Client: The target is ribosome-binding factor A from [Eubacterium] brachy, a bacterial protein that helps the small ribosomal subunit mature. Our binder is a nanobody, and both chains are numbered sequentially.

Target: MGRGYRAGRLGEEIRKVASELLIHQLKDPRLMTGMVGVTGVDVSADGSYATIYMSYLPVGDMDNLNVEKAKKDVIEAMEHSKGIIKREIGKHVKIRHIPELLFKYDKSLDYGRRIDELIEQVHKDEE

Starting nanobody: QVQLVESGGGLVQPGRSLRLSCAASGYIDIYDIMAWYRQAPGKQRELVASIISEIRIAYADSVKGRFTISRDNGKNTVYLQMNSLKPEDTAVYYCNVVYYNYWGQGTQVTVSS

Predicted starting complex, target first:
Amino acid sequence: MGRGYRAGRLGEEIRKVASELLIHQLKDPRLMTGMVGVTGVDVSADGSYATIYMSYLPVGDMDNLNVEKAKKDVIEAMEHSKGIIKREIGKHVKIRHIPELLFKYDKSLDYGRRIDELIEQVHKDEE
Amino acid sequence: QVQLVESGGGLVQPGRSLRLSCAASGYIDIYDIMAWYRQAPGKQRELVASIISEIRIAYADSVKGRFTISRDNGKNTVYLQMNSLKPEDTAVYYCNVVYYNYWGQGTQVTVSS
């Protein structure tokens, strides 16, 4: 029964790796138009996929900023860096196969909080 | 529960400095985006500065070179050093954890002769 618990730990480790790369190593100019973060990582039940949820906070001159284009450019930059990210995951996490990485934006705070509440309710009901 | 408390505001003359602090009562992940916002009377709340960990930092153009955001990850505290203050900086300053949308009560900064 190391099932969902193990997947949660893997997601947490992937978040750390991706966040460290964003902070220290990734230099793509498309990542510099605002504050870019990783809010969470969901790993599929079979470990085949990891969805890395991005956040984007626009900063600077809002009059000339096309936020939707900037957000799309961030996704493209992360896709361009996928190989580096996978390699770094392999160095820090002892798993046989590195998951395929998907990059998406977090939809909303309410949606994310609602999912967390459902997970907590399920755990309480199992007793 | 995570609560944010801003402090360090006050009345100062133009050209002077203030240091704002934002203390959290609970755990804030070092990879969460922390931000300072401000709201002047009759205006919309605007982003001033943001930080991830102690080193990834971005500023609004209006404060670049004058304001410095910093974070002490060991103390769950974010700071905003505000130098060369101008009357236009007069506002209530709020700190925020962006993903969780946690807000403090704010601290007033008034820059006036």
């Amino acid at each position: 029964m190391g099932r969902g618990y193990r997947a949660g730990r893997l997601g947490e480790e992937i978040r750390k790796v991706a966040s460290e790369l964003l902070i220290h190593q990734l230099k793509d100019p498309r990542l510099m138009t605002g504050m870019v973060g990783v809010t969470g990582v969901d790993v599929s039940a079979d470990g085949s996929y990891a969805t890395i949820y991005m956040s984007y906070l626009p900063v600077g001159d809002m009059d000339n900023l096309n936020v939707e284009k900037a957000k799309k450019d961030v996704i493209e930059a992360m896709e361009h860096s996928k190989g580096i990210i996978k390699r770094e995951i392999g160095k820090h996490v002892k798993i046989r196969h590195i998951p395929e990485l998907l990059f998406k934006y977090d939809k909303s705070l309410d949606y994310g909080r609602r999912i967390d509440e459902l997970i907590e309710q399920v755990h309480k009901d199992e007793e | 529960q995570v609560q944010l408390v801003e402090s360090g505001g006050g009345l100062v003359q133009p050209g002077r400095s203030l240091r704002l602090s934002c203390a959290a009562s609970g755990y804030i992940d070092i990879y969460d985006i922390m931000a300072w916002y401000r709201q002047a009377p009759g205006k919309q709340r605007e982003l001033v500065a943001s930080i991830i960990s102690e080193i990834r930092i971005a500023y609004a153009d209006s404060v670049k070179g004058r304001f410095t955001i910093s974070r002490d990850n060991g103390k769950n505290t974010v700071y905003l050093q505000m130098n060369s203050l101008k009357p236009e900086d007069t506002a209530v300053y709020y700190c925020n954890v962006v993903y969780y949308n946690y807000w403090g009560q704010g601290t007033q900064v008034t820059v006036s002769s």

Where does it sit?

Consultant: It covers a target helix carrying Arg15, Glu20 and Ile23, and neighbouring strands carrying the hydrophobic Met35 and Leu57. Every structure and outcome here is computed, with no binding measured. Each round is compared with the reference, the best design so far.

Client: The first round is Y31D, D32T and V98P. In the binder's CDR1, Tyr31 lies against target Lys16, Ser19, Glu20 and Ile23, hydrogen-bonding to Glu20, while Asp32 forms a salt bridge with Arg15. Val98 in CDR3 touches target Leu57. Would the variant bind any differently?

Consultant: Yes, much more weakly, the prediction says. Pro98 still meets target Leu57, but Thr32 has no stable partner and Asp31 keeps only Ser19 and Ile23. Trading a ring for an acid near target Glu20 may contribute.

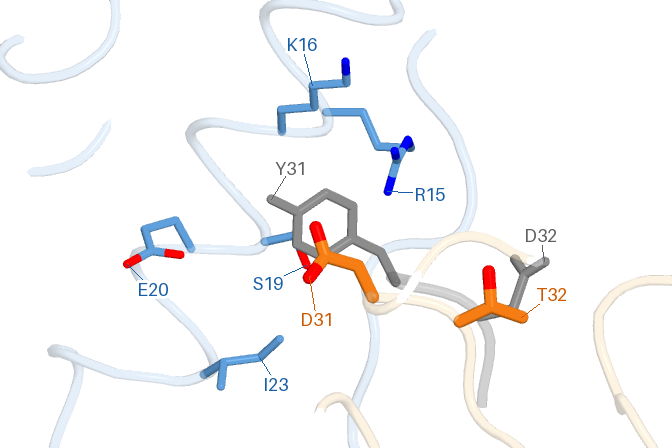
Y31D and D32T by target Arg15 and Glu20, with old side chains gray, new ones orange and target residues blue. In every panel, a dashed line is a polar contact in that particular model; a bond that most other predictions lack is treated as absent in the text.

Client: Next are D32S, I52R and I55R. Besides Asp32, this alters CDR2, where Ile52 touches target Ile23 and Met35, and Ile55 touches Ile23 and His24. Do we lose affinity?

Consultant: Yes, predicted affinity falls sharply. No reliable pose emerges, so I can only infer that charged arginines suit this greasy patch poorly.

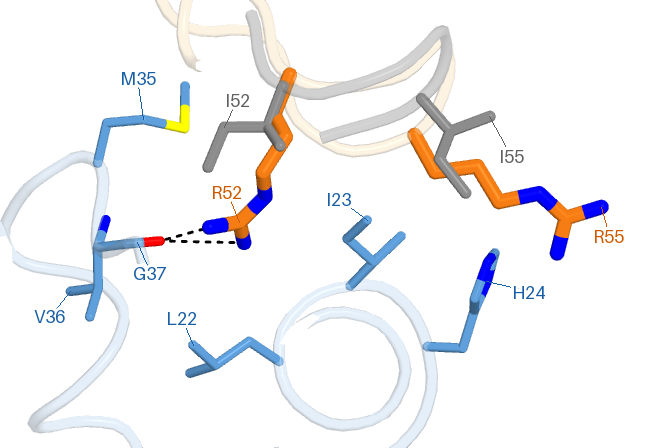
I52R and I55R near target Ile23, His24 and Met35.

Client: Take Y31Q with Y100M. Tyr31 lies along the target helix, and Tyr100 in CDR3 grazes target Leu109. Gain, loss or neutral?

Consultant: A predicted loss. Met100 finds no lasting contact, and Gln31 reaches target Ser19 and Ile23 but not Lys16 or Glu20. A flexible amide probably covers the helix less well than tyrosine.

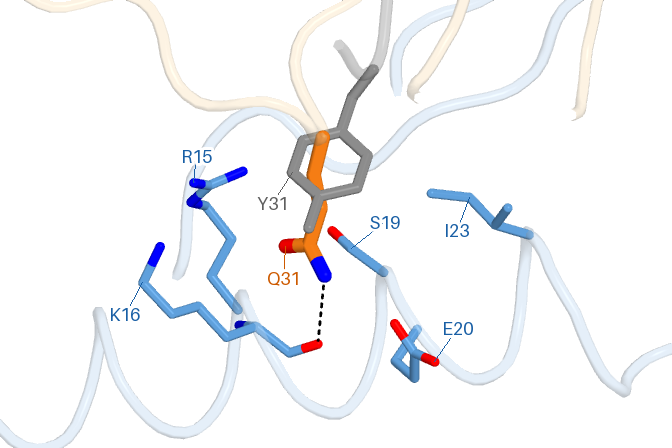
Y31Q beside target Lys16, Ser19, Glu20 and Ile23.

Client: Now Y31F, I33V and I51D. Tyr31 hydrogen-bonds to target Glu20, Ile33 rests on Met35, Gly37 and Leu57, and Ile51 brushes Met35. Which direction does binding move?

Consultant: Steeply downward in the prediction. Phe31 keeps the packing without the hydrogen bond, while Val33 and Asp51 only skim target Met35. The missing hydroxyl, the smaller Val33 or a charge at the normally inward-facing position 51 could each be responsible.

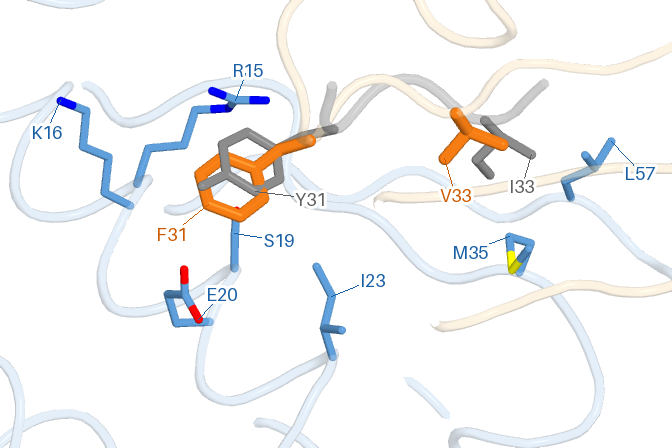
Y31F and I33V with target Glu20, Met35 and Leu57.

Client: What does I57V alone do to binding? Binder Ile57 in CDR2 only just reaches target Met35.

Consultant: Nothing notable; predicted binding holds steady. Valine makes the same glancing contact, so the extra methyl group seems unimportant. The starting design remains the reference.

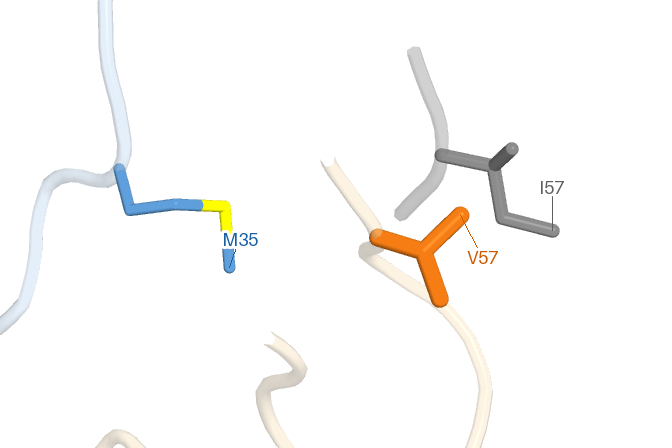
I57V next to target Met35.

Client: Suppose I57V comes with I33L, changing the residue that sits on target Met35, Gly37 and Leu57. Would that improve our hit?

Consultant: No, it is predicted to be a lateral change, so neither edit stays. Leu33 loses target Gly37 but keeps Met35 and Leu57, suggesting that a similar-sized hydrophobic side chain will serve.

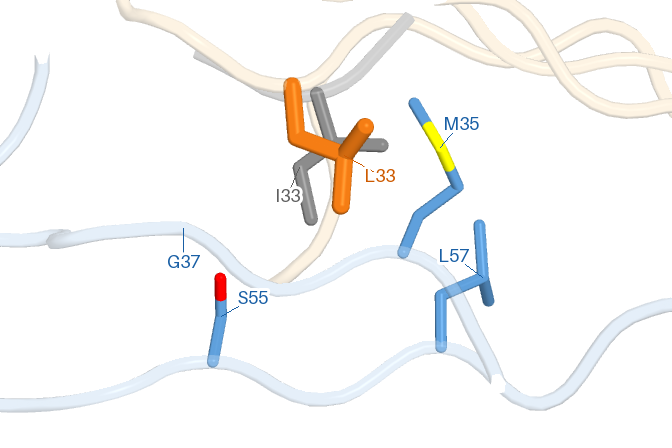
I33L among target Met35, Gly37 and Leu57.

Client: Then I52Y, where the isoleucine touches target Ile23 and Met35. Would binding differ from the reference?

Consultant: Yes, it is predicted to be stronger, and this becomes the reference. The pose shifts, and Tyr52 contacts target Ile23, Val36 and Gly37, hydrogen-bonding to the Val36 backbone. Tyrosine probably helps by combining a packing surface with a hydroxyl that reaches the strand.

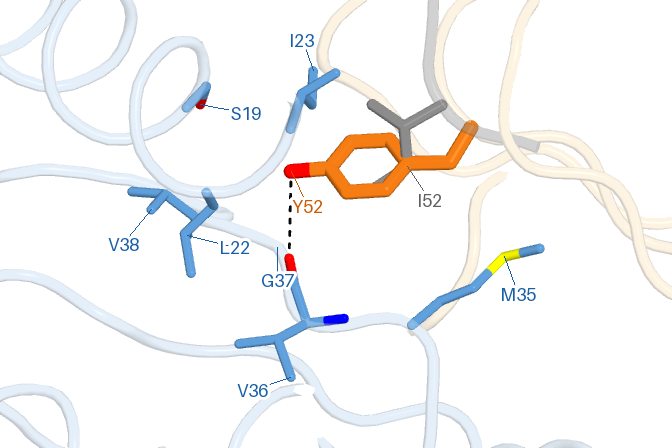
I52Y with target Ile23, Met35, Val36 and Gly37.

Client: Consider D32N, S50D and Y52K. Asp32 pairs with target Arg15, Ser50 in CDR2 touches Met35, and Tyr52 sits against Val36. Does affinity drop?

Consultant: Yes, heavily, as computed. There is no trustworthy pose to inspect, though burying new charges against hydrophobic target residues would plausibly be costly.

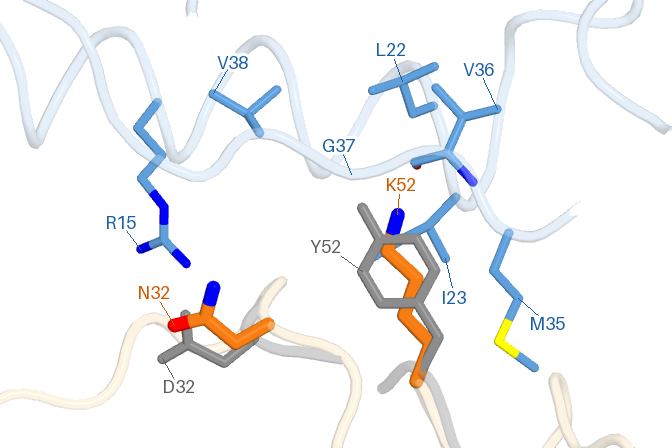
Y52K and D32N, laid onto the reference pose, near target Val36 and Arg15.

Client: How would you label A58W, V98A and Y99D together? Ala58 in CDR2 touches target Val59; in CDR3, Val98 touches Leu57, and Tyr99 meets Ser55 and Leu109.

Consultant: A predicted gain, and all three enter the reference. In a shifted pose, Trp58 covers target Val59 and Gly60, Ala98 just grazes Leu57, and Asp99 hydrogen-bonds to the Tyr56 backbone. Binder Ile33 also picks up target Val36 and Leu57. Broader packing and the new bond may both help, but the credit cannot be divided.

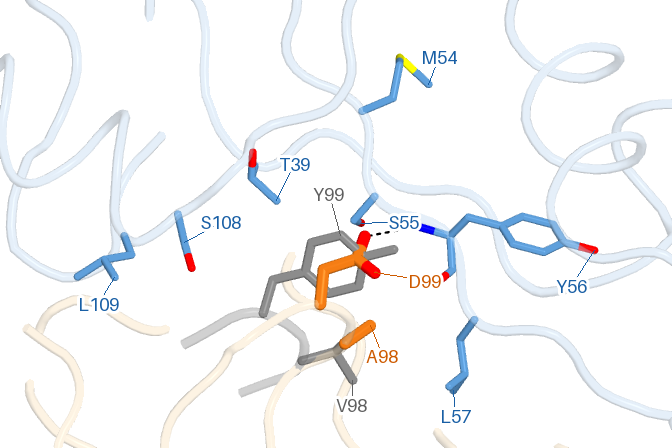
Y99D and V98A by target Ser55, Tyr56 and Leu57.

Client: Next come D32G and Y100K. Asp32 still pairs with target Arg15, and Tyr100 lightly touches Ser108. Which way does binding go?

Consultant: Downward, by prediction. Lys100 gains a salt bridge to target Asp106, while Gly32 only brushes Thr39. The pose moves, parting binder Asp29 from target Arg15 and binder Tyr31 from Lys16 and Ser19. That loosening of CDR1 may outweigh the new pairing.

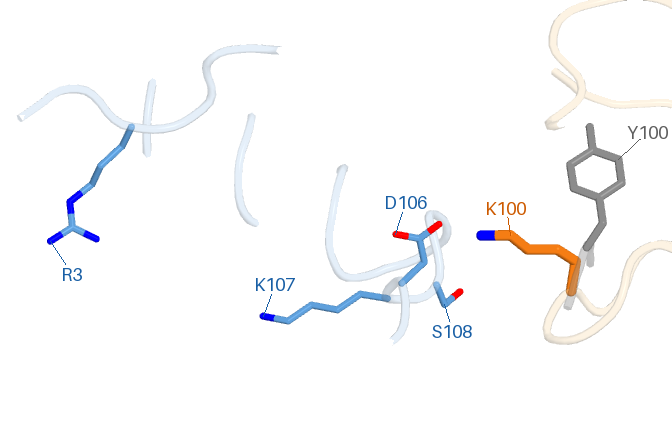
Y100K near target Asp106 and Ser108.

Client: Now D32I with Y52I. Asp32 has its bridge to target Arg15, and Tyr52 its hydrogen bond to Val36. What happens to binding?

Consultant: It strengthens in the prediction, giving a new reference. The binder repositions, with Ile32 against Leu118 and Ile119 near the target's C-terminus, and Ile52 back on Ile23 and Met35. Binder Val2 now contacts target Asp116 and Ile119, while binder Asp99 gives up its bond to Tyr56. Since isoleucine alone did less well than tyrosine at 52, I suspect the hydrophobic contact at 32 drives this, though it is not tested alone.

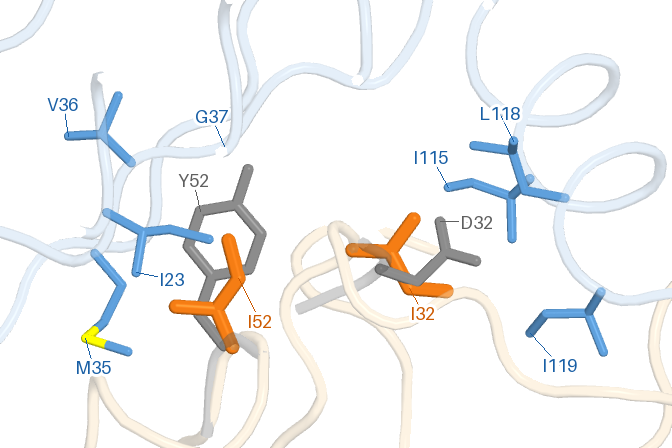
Y52I and D32I by target Ile23, Met35, Leu118 and Ile119, with the old binder laid onto the new pose.

Client: Take D29N and W58R. Asp29 in CDR1 bridges to target Arg15, sits near the like-charged Glu12, and contacts Leu118, including a backbone hydrogen bond. Trp58 covers Val59 and Gly60. Is this an improvement?

Consultant: No, a major predicted setback. Asn29 retains only packing on target Leu118, and Arg58 touches Met35 and Val59 but not Gly60. Losing the salt bridge and the broad ring probably outweighs any relief of repulsion from Glu12.

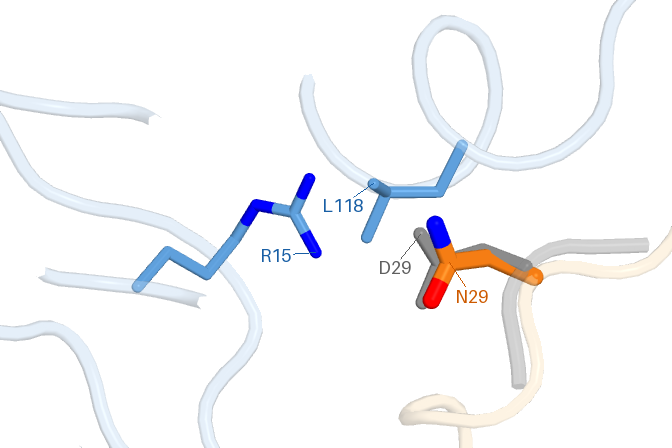
D29N with target Arg15 and Leu118.

Client: I32D, W58A and D99Y restore starting residues. Ile32 touches target Leu118 and Ile119, Trp58 touches Val59 and Gly60, and Asp99 now rests on Tyr111. Would binding change?

Consultant: Yes, it is expected to be far weaker. The pose shifts: Asp32 regains target Arg15, Ala58 meets Met35 and Val59, and Tyr99 moves to Thr39. Binder Val2 loses target Asp116 and Ile119. The recovered salt bridge apparently cannot replace the C-terminal contacts.

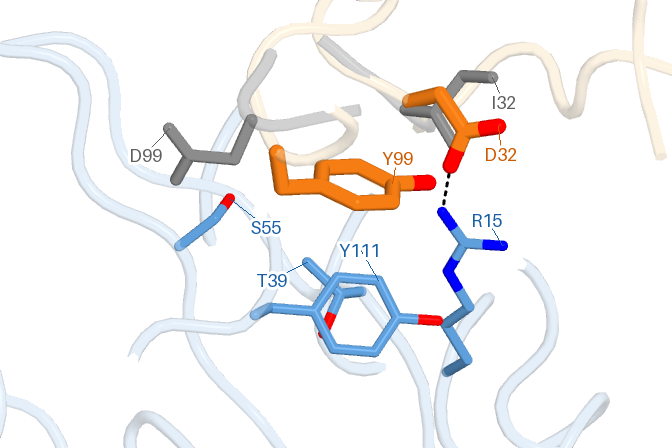
D99Y and I32D near target Arg15, Thr39 and Tyr111, with the old binder laid onto the new pose.

Client: What about G26D, Y31K and S50H? Gly26 in CDR1 skims target Ile119, Glu120 and Gln121, Tyr31 spans Lys16 to Ile23, and Ser50 touches Met35. Do we lose affinity?

Consultant: Yes, predicted affinity plunges, and no dependable pose is found. Lys31 might be repelled by target Arg15 and Lys16, or Asp26 by Glu120, but that is conjecture.

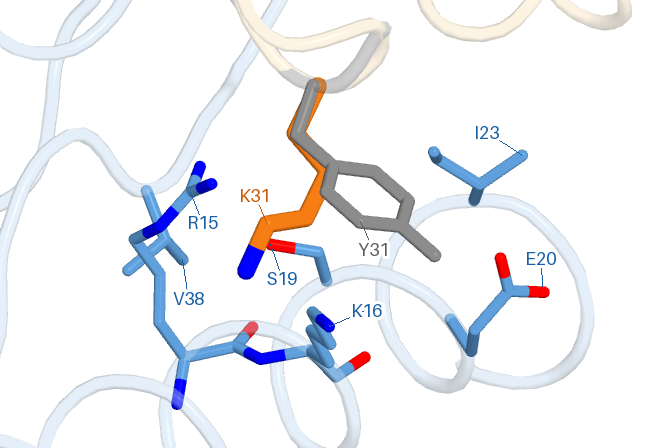
Y31K, laid onto the reference pose, beside target Arg15, Lys16 and Glu20.

Client: Now Y31N by itself, replacing the ring that lies along the target helix and bonds to Glu20. Gain, loss or neutral?

Consultant: A computed loss. Asn31 hydrogen-bonds to target Ser19 but misses Lys16, Glu20 and Ile23. This isolates position 31, and suggests that a short polar side chain cannot match tyrosine's reach.

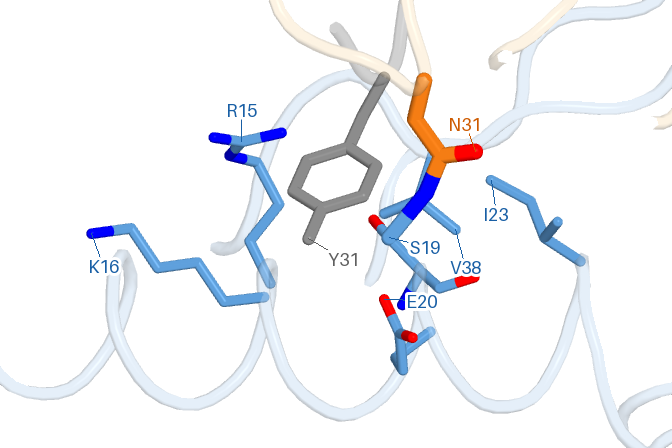
Y31N with target Lys16, Ser19, Glu20 and Ile23.

Client: Then W58N and D99F, with Trp58 on target Val59 and Gly60, and Asp99 on Tyr111. Where does binding move?

Consultant: Far downward, as modelled. Phe99 adds target Tyr56 and Leu57, but Asn58 misses Gly60, and binder Val2, Asp29 and Ile32 each lose a C-terminal contact. Extra packing in one spot may unseat the binder elsewhere, or the missing tryptophan may be the cause.

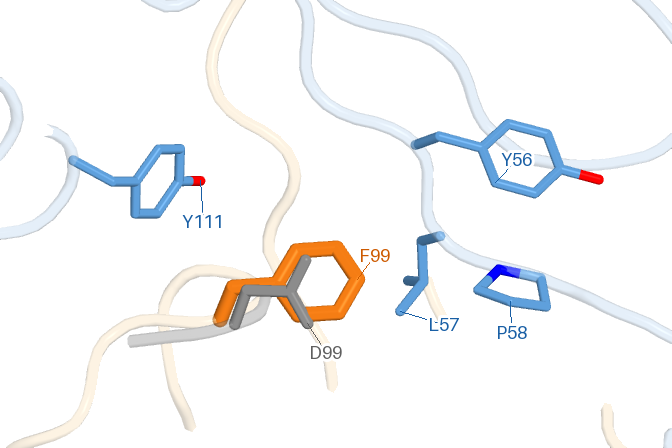
D99F among target Tyr56, Leu57 and Tyr111.

Client: Consider Y27F, Y31W and I32V in CDR1. Tyr27 grazes target Leu118, Ile119 and Glu120, Tyr31 bonds to Glu20, and Ile32 sits on Leu118 and Ile119. What does this do to binding?

Consultant: It weakens predicted binding. Phe27 has no stable contact, Trp31 loses target Lys16 and the Glu20 bond, and Val32 merely brushes Arg15. Binder Val2 also lets go. Even these conservative edits seem to disturb the fit against both target helices.

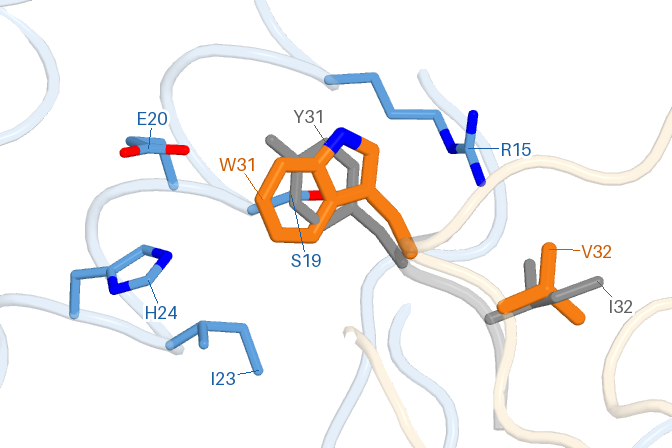
Y31W and I32V by target Arg15, Glu20 and Ile23, with the old binder laid onto the new pose.

Client: Take D29Y and D99V. Asp29 engages target Arg15 and Leu118, and Asp99 touches Tyr111. Would swapping to this variant improve our hit?

Consultant: No, it is a predicted setback. Val99 keeps target Tyr111, and Tyr29 hydrogen-bonds to Arg15 and Ser19 while still touching Leu118. However, the salt bridge and backbone bond disappear, and binder Ile32 loses target Ile119. Neutral hydrogen bonds may be a poor substitute for the charge pair.

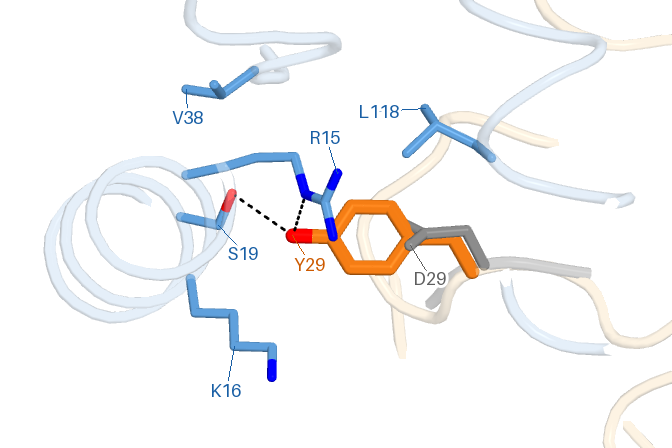
D29Y near target Arg15, Ser19 and Leu118.

Client: Which design comes out best overall?

Consultant: The one carrying D32I, A58W, V98A and Y99D, with position 52 back at isoleucine. Its interface is confidently modelled, and it is predicted to bind far better than the start.

Final nanobody: QVQLVESGGGLVQPGRSLRLSCAASGYIDIYIIMAWYRQAPGKQRELVASIISEIRIWYADSVKGRFTISRDNGKNTVYLQMNSLKPEDTAVYYCNVADYNYWGQGTQVTVSS

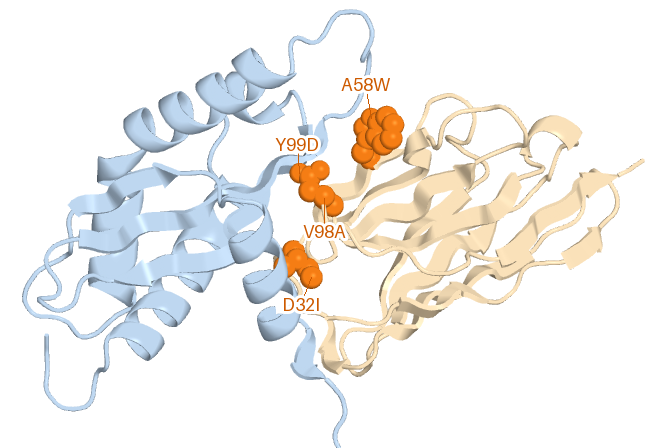
The whole final complex, with the target pale blue, the binder pale orange and side chains that differ from the start as orange spheres.

Client: So what does this target want from a binder?

Consultant: The predictions favor tyrosine at binder position 31, lying along the helix and bonding to target Glu20, and aspartate at 29, paired with Arg15. They favor hydrophobic side chains at 33, 52 and 55 over the target's Ile23, Met35 and Leu57 surface, and tryptophan at 58 over Val59 and Gly60.

They also favor engaging the target's C-terminal region, with binder Ile32 on Leu118 and Ile119, Ala98 and Asp99 at Tyr111, and Val2 and Tyr100 at Asp116. They disfavor replacing Tyr31, neutralizing Asp29, shrinking Trp58 or adding charges at 50, 52 and 55. Most of these preferences come from combined edits, so they are firmer as a pattern than position by position.